Student: A single tryptophan sits in a loop near the end of our target, the bacterial UPF0235 protein EDM80_04685, whose sequence is: MSRLEIKPTRDGLSLRLRVLPKGSHDRVSGPYGGALKVSVRAAPERGKATEAVVKLLAEVLGVPRKDVEVVSGLTSQDKVVVIRGRHGSAADLERVLLAECGEPVGSPWSGTLRCRG

The starting nanobody, numbered sequentially along its chain, is: EVQLVESGGGLVRAGGSLRLSCAASLRTSDFIINRMGWFRQDPGKEREFVAAIGWLGGNTSYPDSVKGRFTISKDNARNAVYLQMNNLKPEDTAVYYCAVRVVDRENDRGYFYWGQGTQVTVSS

Predicted structure:
């Protein structure tokens, strides 16, 4: 059973986010009522948190930043993001996002992306 | 599980170029490759990130120390990644390790695998 609501759109896949600004790290925190909870170090003002979220998701998914677009909630903690293009199935994207939270000890990328502090 | 085979290392004069290759051998189709990349390590020092490429969309990442000189690329059909290293300097001398992050479709867990390393030596 899917833990994230990842839905097809005309141009890709959409994903709801719950964004916590001013955190200790930029990281994916896990599912939250069908949305993906993320934290970012950036302050919420002037679109800084939105920019950090776009950068984080692009890095986690391994997709170009231009393919990650916030389409709703630009000034809100509750955002909708579209991942444009053919970058895999909804199930594969979900697995990649949620596996970031379960990163094994000794990961070579542990200092780059973190799911927990 | 996953086996990584690196090649392309060697001895080169400063200013020269080398191209590293790494192929991932996956046991079954149960794994999704998420990222592949390269790290390097001098004896007695910490392992340093060199380059990474996202497997699904091709997003690349480099530290400042190699930007403009090193280029990572991939061949999804061969599960292979390549590192083109240009304008090499003596400080680029290190053992270069290929690394891969995979996700298991059955349990959504991520795993990392290292290659054995290939020596790159840049002489003055």
């Amino acid at each position: 059973m899917s833990r994230l609501e990842i839905k097809p759109t005309r141009d890709g896949l959409s994903l709801r986010l719950r964004v916590l600004p001013k955190g200790s790290h930029d990281r994916v925190s896990g599912p939250y009522g069908g949305a993906l909870k993320v934290s970012v170090r950036a302050a919420p003002e002037r679109g800084k948190a939105t920019e950090a979220v776009v950068k984080l998701l692009a890095e986690v998914l391994g997709v170009p930043r231009k393919d990650v677009e916030v389409v709703s909630g630009l000034t809100s903690q509750d955002k909708v993001v579209v991942i444009r293009g053919r970058h895999g199935s909804a199930a594969d994207l979900e697995r990649v996002l949620l596996a970031e939270c379960g990163e094994p000890v000794g990961s070579p990328w542990s200092g780059t992306l973190r799911c927990r502090g | 599980e996953v086996q990584l085979v690196e090649s392309g290392g060697g001895l080169v004069r400063a200013g020269g170029s080398l191209r590293l290759s790494c192929a991932a051998s996956l046991r079954t189709s149960d794994f999704i490759i998420n990222r592949m990349g390269w790290f390097r390590q001098d004896p007695g020092k910490e392992r340093e990130f060199v380059a990474a490429i996202g497997w699904l969309g091709g997003n690349t990442s480099y530290p400042d120390s190699v930007k403009g000189r090193f280029t990572i690329s991939k061949d999804n059909a061969r599960n292979a990644v390549y590192l083109q290293m240009n304008n090499l300097k003596p400080e680029d001398t290190a053992v270069y390790y290929c690394a891969v992050r995979v996700v298991d479709r059955e349990n959504d867990r991520g795993y990392f695998y290292w290659g054995q390393g290939t020596q790159v030596t840049v002489s003055s």

How should I read the results of mutating it?

Tutor: The structures are models, so every effect on binding is a prediction, not a measurement. Each variant is built on the best design so far, the incumbent, and compared with it. The starting nanobody has no reliably modelled binding position.

Student: What do p.Val100Pro, p.Arg109Met and p.Gly110Ser do in CDR3?

Tutor: Predicted binding is reduced. Proline and serine can restrict the loop and methionine removes a charge, but neither design docks convincingly, so no contacts explain the difference.

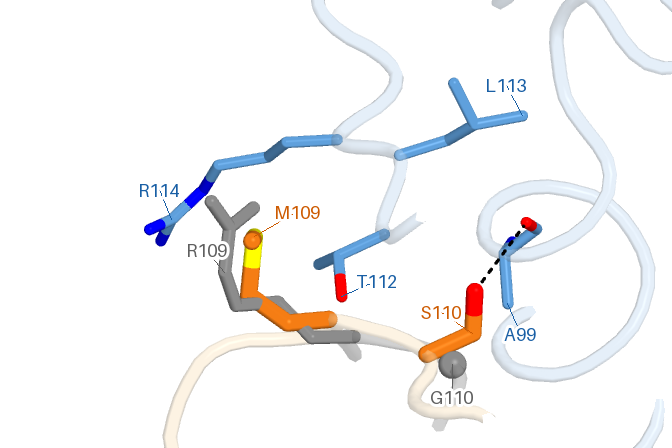
Binder p.Arg109Met and p.Gly110Ser near target Ala99, Leu113 and Arg114, with old side chains gray, new ones orange and target residues blue. Only one of the repeated predictions is pictured each time, with dashes for its possible hydrogen bonds; a bond that most other predictions lack is treated as absent in the text.

Student: And p.Arg35Ser in CDR1, with p.Ala52Pro and p.Leu56Trp in CDR2?

Tutor: This variant ranks worse. It sheds a charge, stiffens the backbone and adds a bulky ring, yet still finds no settled position.

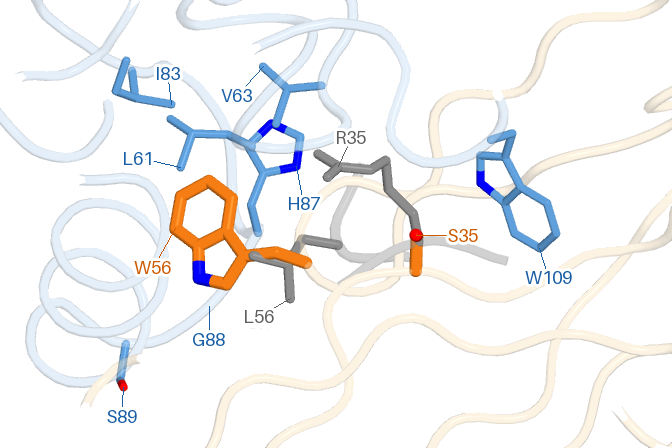
Binder p.Leu56Trp and p.Arg35Ser with target Leu61, His87 and Trp109.

Student: What about p.Gly57Tyr and p.Gly58Ala in CDR2, plus p.Tyr111Arg in CDR3?

Tutor: It underperforms in silico. Replacing glycines limits how a loop can turn, though without a credible complex the cause is unclear.

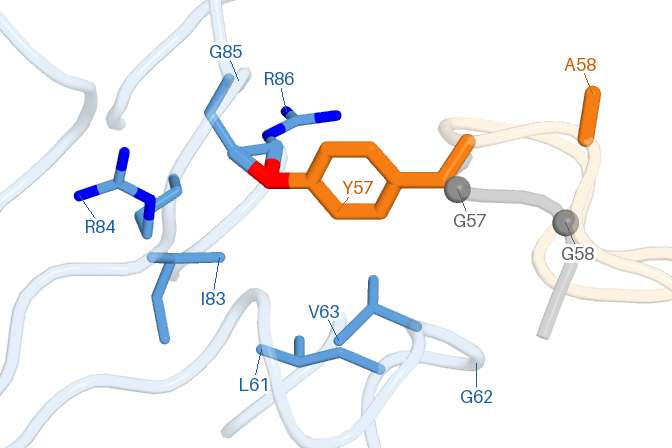
Binder p.Gly57Tyr and p.Gly58Ala with target Leu61, Gly62 and Val63.

Student: How do p.Gly54Gln and p.Leu56Tyr in CDR2 fare with p.Asp108Ser in CDR3?

Tutor: Predicted affinity increases, and this becomes the incumbent. A defined interface appears. Binder Gln54 hydrogen-bonds to the backbone of target Val60 and touches Gly62. Binder Tyr56 nestles among target Leu61, Val63, His87, Gly88, Asp92, Leu93 and Val96, while binder Ser108 meets target Leu98. A ring with a polar tip plausibly suits that partly greasy, partly polar pocket, but the three mutations share the credit.

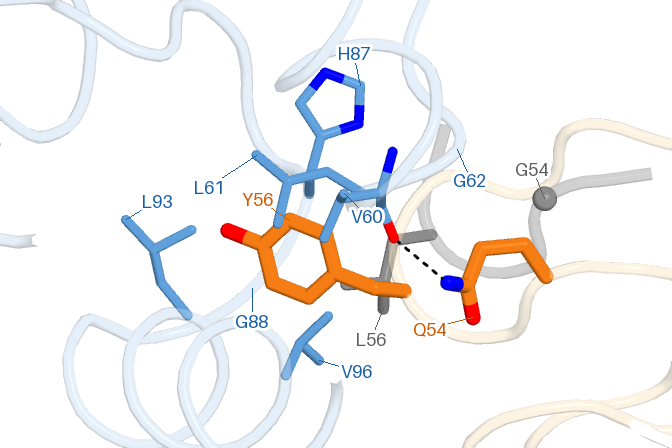
Binder p.Leu56Tyr and p.Gly54Gln with target Val60, Leu61, His87 and Val96.

Student: Suppose we apply the reversions p.Tyr56Leu and p.Ser108Asp, along with p.Phe112Tyr in CDR3?

Tutor: Predicted affinity decreases. The complex becomes uncertain even though binder Gln54 remains. Leucine may fill the pocket less well, and aspartate would put a charge beside target Leu98. The new hydroxyl also alters a ring that lay along target Pro104, Gly106, Ser107 and Pro108.

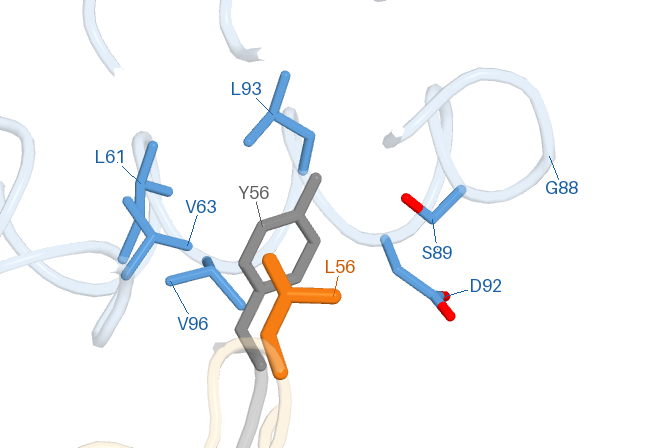
Binder p.Tyr56Leu with target Leu61, Val63, Leu93 and Val96.

Student: What follows from p.Val103Asn, p.Arg105Gln and p.Arg109Ser, all in CDR3?

Tutor: Predicted binding is sharply reduced, with no dependable docking. Binder Val103 rested on target Ala99, whereas Arg105 only grazed target Asp92 and Arg95, and Arg109 brushed target Gly102. A polar amide may suit that alanine poorly, although losing two positive charges could also matter.

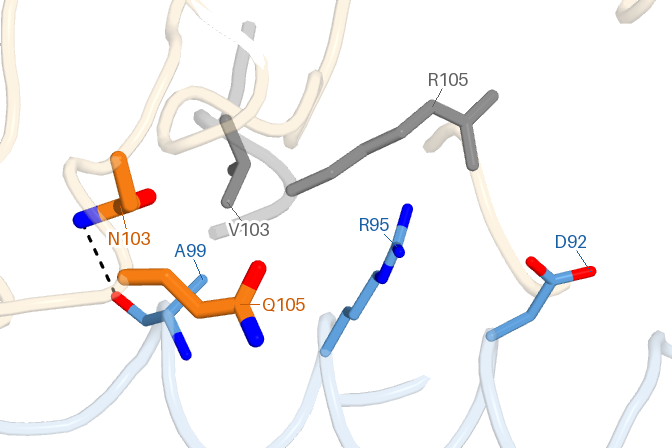
Binder p.Val103Asn and p.Arg105Gln with target Asp92, Arg95 and Ala99.

Student: And p.Tyr56Met with the CDR3 mutations p.Arg101Met and p.Arg105Gln?

Tutor: That ranks far worse, and the interface is no longer resolved. Binder Arg101 formed a salt bridge with target Glu103, hydrogen-bonded to the backbone of target Ala99 and Gly102, and lay against target Trp109 and Leu113. Methionine can mimic the greasy stem but not the charged tip. Removing the pocket's ring probably compounds the loss.

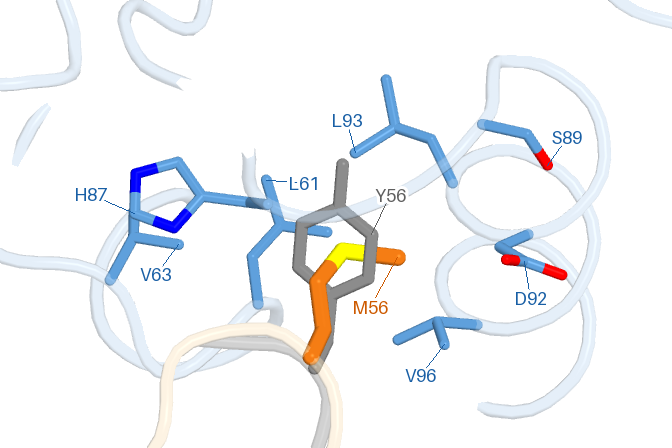
Binder p.Tyr56Met with target Leu61, His87, Leu93 and Val96.

Student: What of p.Gly37Asp in CDR1, together with p.Gln54Ala and p.Phe112Met?

Tutor: Predicted affinity falls steeply, and the model cannot place the binder reliably. Binder Gly37 just reached target Trp109, so aspartate may crowd that ring with a charge. Alanine cannot make the side-chain hydrogen bond to target Val60, and methionine replaces the ring lying along the target's loop. Their effects cannot be separated.

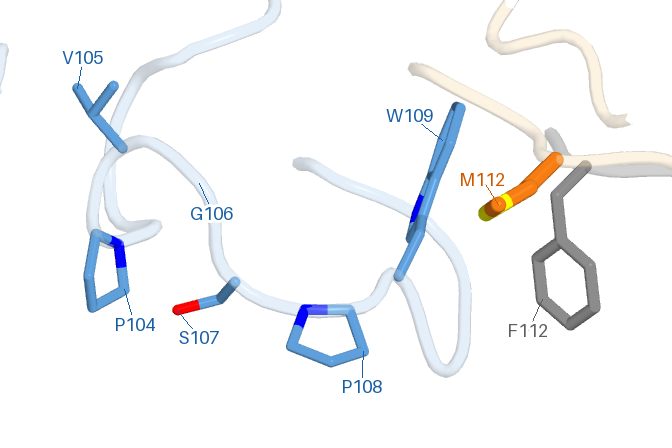
Binder p.Phe112Met with target Pro104, Pro108 and Trp109.

Student: How about p.Arg105Pro and p.Phe112Leu?

Tutor: The pair underperforms in silico and lacks a trustworthy docking. Binder Arg105 made only glancing contacts, so proline might act by distorting CDR3. Leucine also changes the surface offered to the target's Pro104 to Pro108 stretch.

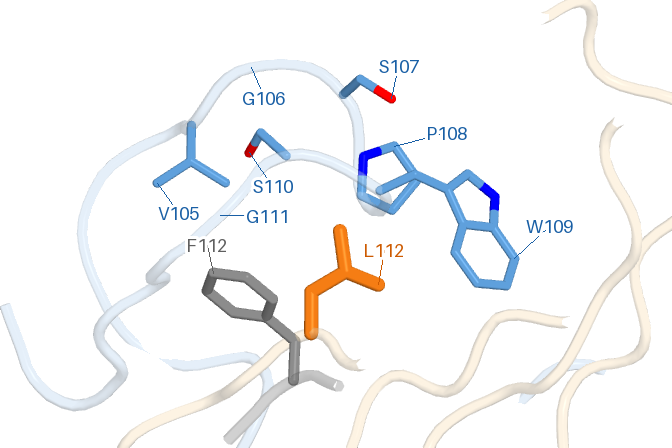
Binder p.Phe112Leu with target Gly106, Pro108 and Trp109.

Student: What happens with p.Ala99Met, p.Arg101Tyr and p.Phe112Ala in CDR3?

Tutor: Predicted binding is reduced, and the placement is again uncertain. Binder Ala99 sat against target Trp109, where methionine may be too large. Tyrosine cannot reproduce the salt bridge to target Glu103, and alanine removes the ring at binder position 112.

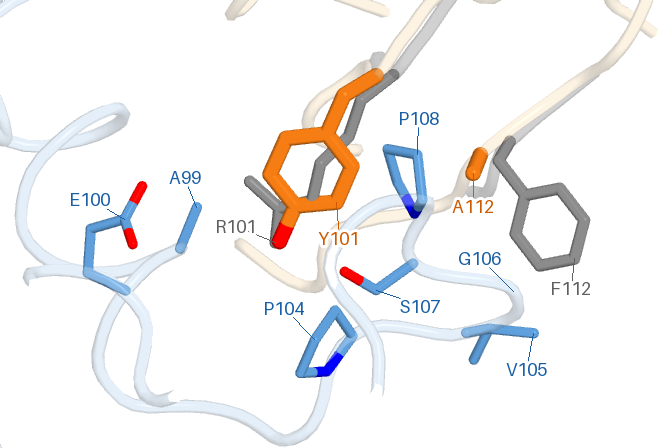
Binder p.Arg101Tyr and p.Phe112Ala with target Ala99, Glu100 and Pro108.

Student: And p.Phe112Ala paired with p.Arg105His?

Tutor: It ranks worse, though the complex stays defined. Binder His105 hydrogen-bonds to target Arg95 and rests against it, while Ala112 makes no lasting contact. Lost packing may outweigh the new bond, but docking evidently survives without that phenylalanine.

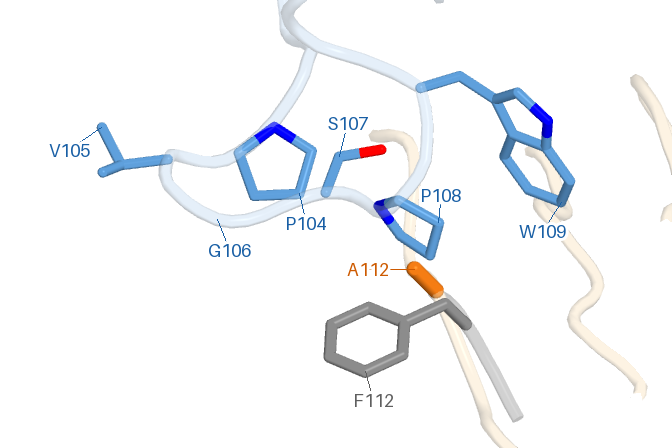
Binder p.Phe112Ala with target Pro104, Gly106, Ser107 and Pro108.

Student: In CDR2, what do p.Tyr56Ile and p.Gly57Thr give?

Tutor: A large decrease in predicted affinity, with no convincing complex. Binder Gly57 made a backbone-to-backbone hydrogen bond with target Leu61. Both replacements branch close to the main chain, which could disturb that geometry, and isoleucine lacks tyrosine's reach across the pocket.

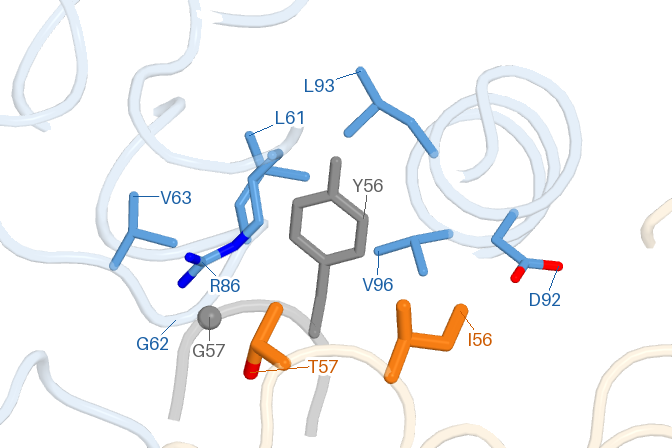
Binder p.Tyr56Ile and p.Gly57Thr with target Leu61, Gly62 and Val96.

Student: What about p.Val103Ile with p.Phe112Leu?

Tutor: Predicted binding is greatly improved, making this the incumbent. Where valine touched only target Ala99, binder Ile103 also reaches Arg95 and Val96 on the same helix. Binder Leu112 leaves phenylalanine's old partners for target Trp109 and Leu113, and forms a backbone hydrogen bond with target Arg114.

Elsewhere, binder Phe49 gains target Trp109 and binder Arg101 gains a salt bridge to target Glu100, while binder Phe39 and Trp114 lose target Pro108. The same leucine ranked worse alongside p.Arg105Pro, so its partner matters. Isoleucine's fuller packing is a plausible contributor, though it is never tested alone.

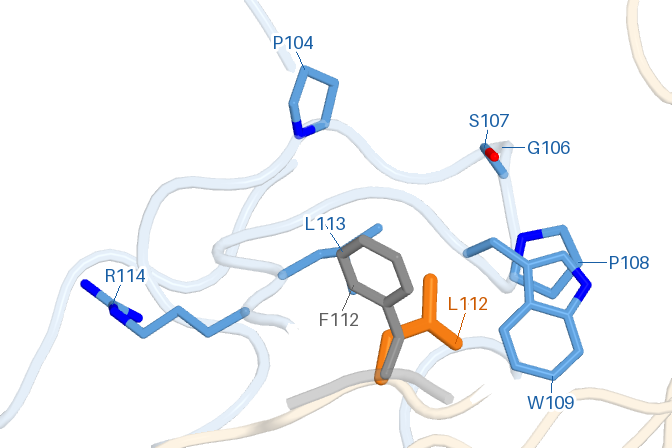
Binder p.Phe112Leu with target Pro108, Trp109, Leu113 and Arg114.

Student: And p.Tyr111Lys, p.Leu112Gln and p.Tyr113Trp in CDR3?

Tutor: This variant outperforms the incumbent in silico and replaces it. Binder Tyr111 touched target Arg114 and Arg116, and Tyr113 touched target Arg116, but neither replacement holds a steady contact. Binder Gln112 retains only target Trp109.

Binder Phe39 regains target Pro108, and binder Arg101 lies closer against target Glu103 but loses its Glu100 salt bridge. Binder Phe49 and Tyr56 let go of target Trp109 and Val63, respectively. These contacts do not readily explain the gain, though they suggest that gripping the target's tail is optional.

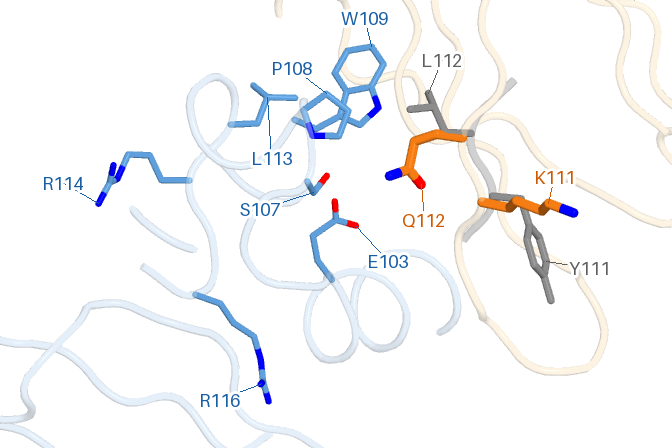
Binder p.Leu112Gln and p.Tyr111Lys with target Trp109, Arg114 and Arg116.

Student: What do p.Arg35Pro, p.Arg101Gly and p.Arg105Lys do?

Tutor: Predicted affinity drops heavily, and the docking becomes unreliable. Binder Arg35 and Arg101 formed salt bridges with target Glu100 and Glu103, respectively, and both leaned on target Trp109. Proline and glycine supply neither charge nor reach, a likely cause. Lysine keeps the charge of binder Arg105, which hydrogen-bonded through its backbone to target Arg95 despite their like charges.

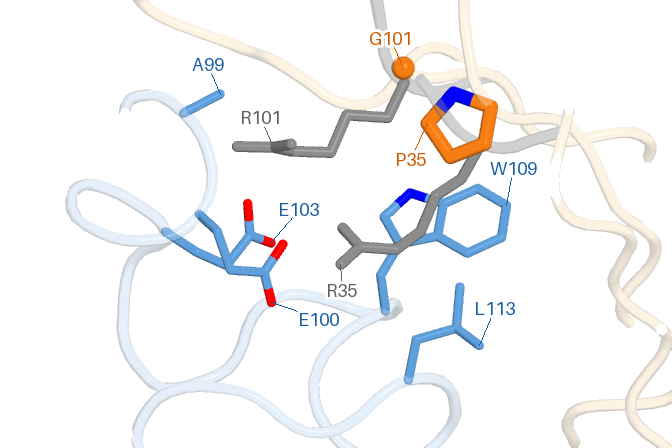
Binder p.Arg35Pro and p.Arg101Gly, overlaid on the earlier design's pose, with target Glu100, Glu103 and Trp109.

Student: How do p.Tyr56Arg, p.Gly57Lys and p.Ile103Thr fare?

Tutor: They rank far worse, leaving no well-defined interface. Arginine would bring a charge among target Leu61, Leu93 and Val96, lysine may hinder the backbone pairing with Leu61, and threonine offers the target helix less greasy surface. Any of these could contribute.

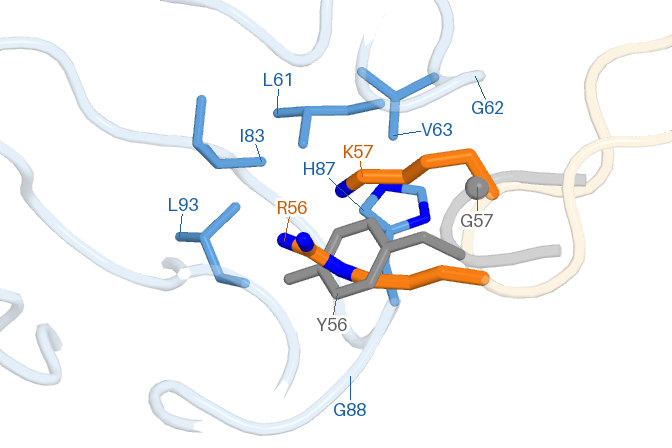
Binder p.Tyr56Arg and p.Gly57Lys, overlaid on the earlier design's pose, with target Leu61, His87 and Leu93.

Student: Which design comes out best overall?

Tutor: The one carrying p.Gly54Gln, p.Leu56Tyr, p.Val103Ile, p.Asp108Ser, p.Tyr111Lys, p.Phe112Gln and p.Tyr113Trp. It ranks far better than the start and has a confidently predicted interface. Its sequence is: EVQLVESGGGLVRAGGSLRLSCAASLRTSDFIINRMGWFRQDPGKEREFVAAIQWYGGNTSYPDSVKGRFTISKDNARNAVYLQMNNLKPEDTAVYYCAVRVIDRENSRGKQWWGQGTQVTVSS

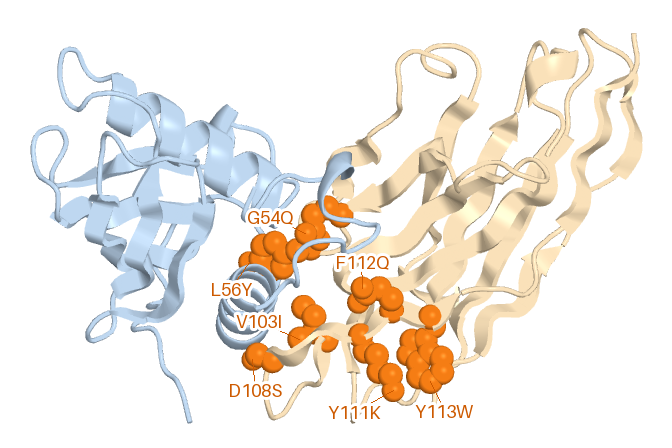
The whole final complex, with the target pale blue, the binder pale orange and side chains that differ from the start as orange spheres.

Student: So what does this target want from a binder?

Tutor: The predictions favor three linked contacts, though the mutations came in groups, so individual preferences are inferred. In CDR2, they favor tyrosine at 56 for the pocket around target Leu61, Leu93 and Val96, and glutamine at 54 to bond with the target's Val60 backbone. Binder Gly57, Gly58 and Asn59 pair main chain to main chain with target Leu61 and Gly62.

Along the target helix, they favor hydrophobic isoleucine at binder position 103 and a small, uncharged serine at 108 beside target Leu98.

Around target Trp109, they favor binder Arg35 and Arg101, which pack against the ring while pairing with target Glu100 and Glu103. Binder Phe39 and the small Ala52 and Ala99 help enclose it, while position 112 is more permissive.

They argue against replacing binder Tyr56, adding bulk at Gly57, making position 103 polar, putting proline at 105, or stripping the charge from Arg35 or Arg101.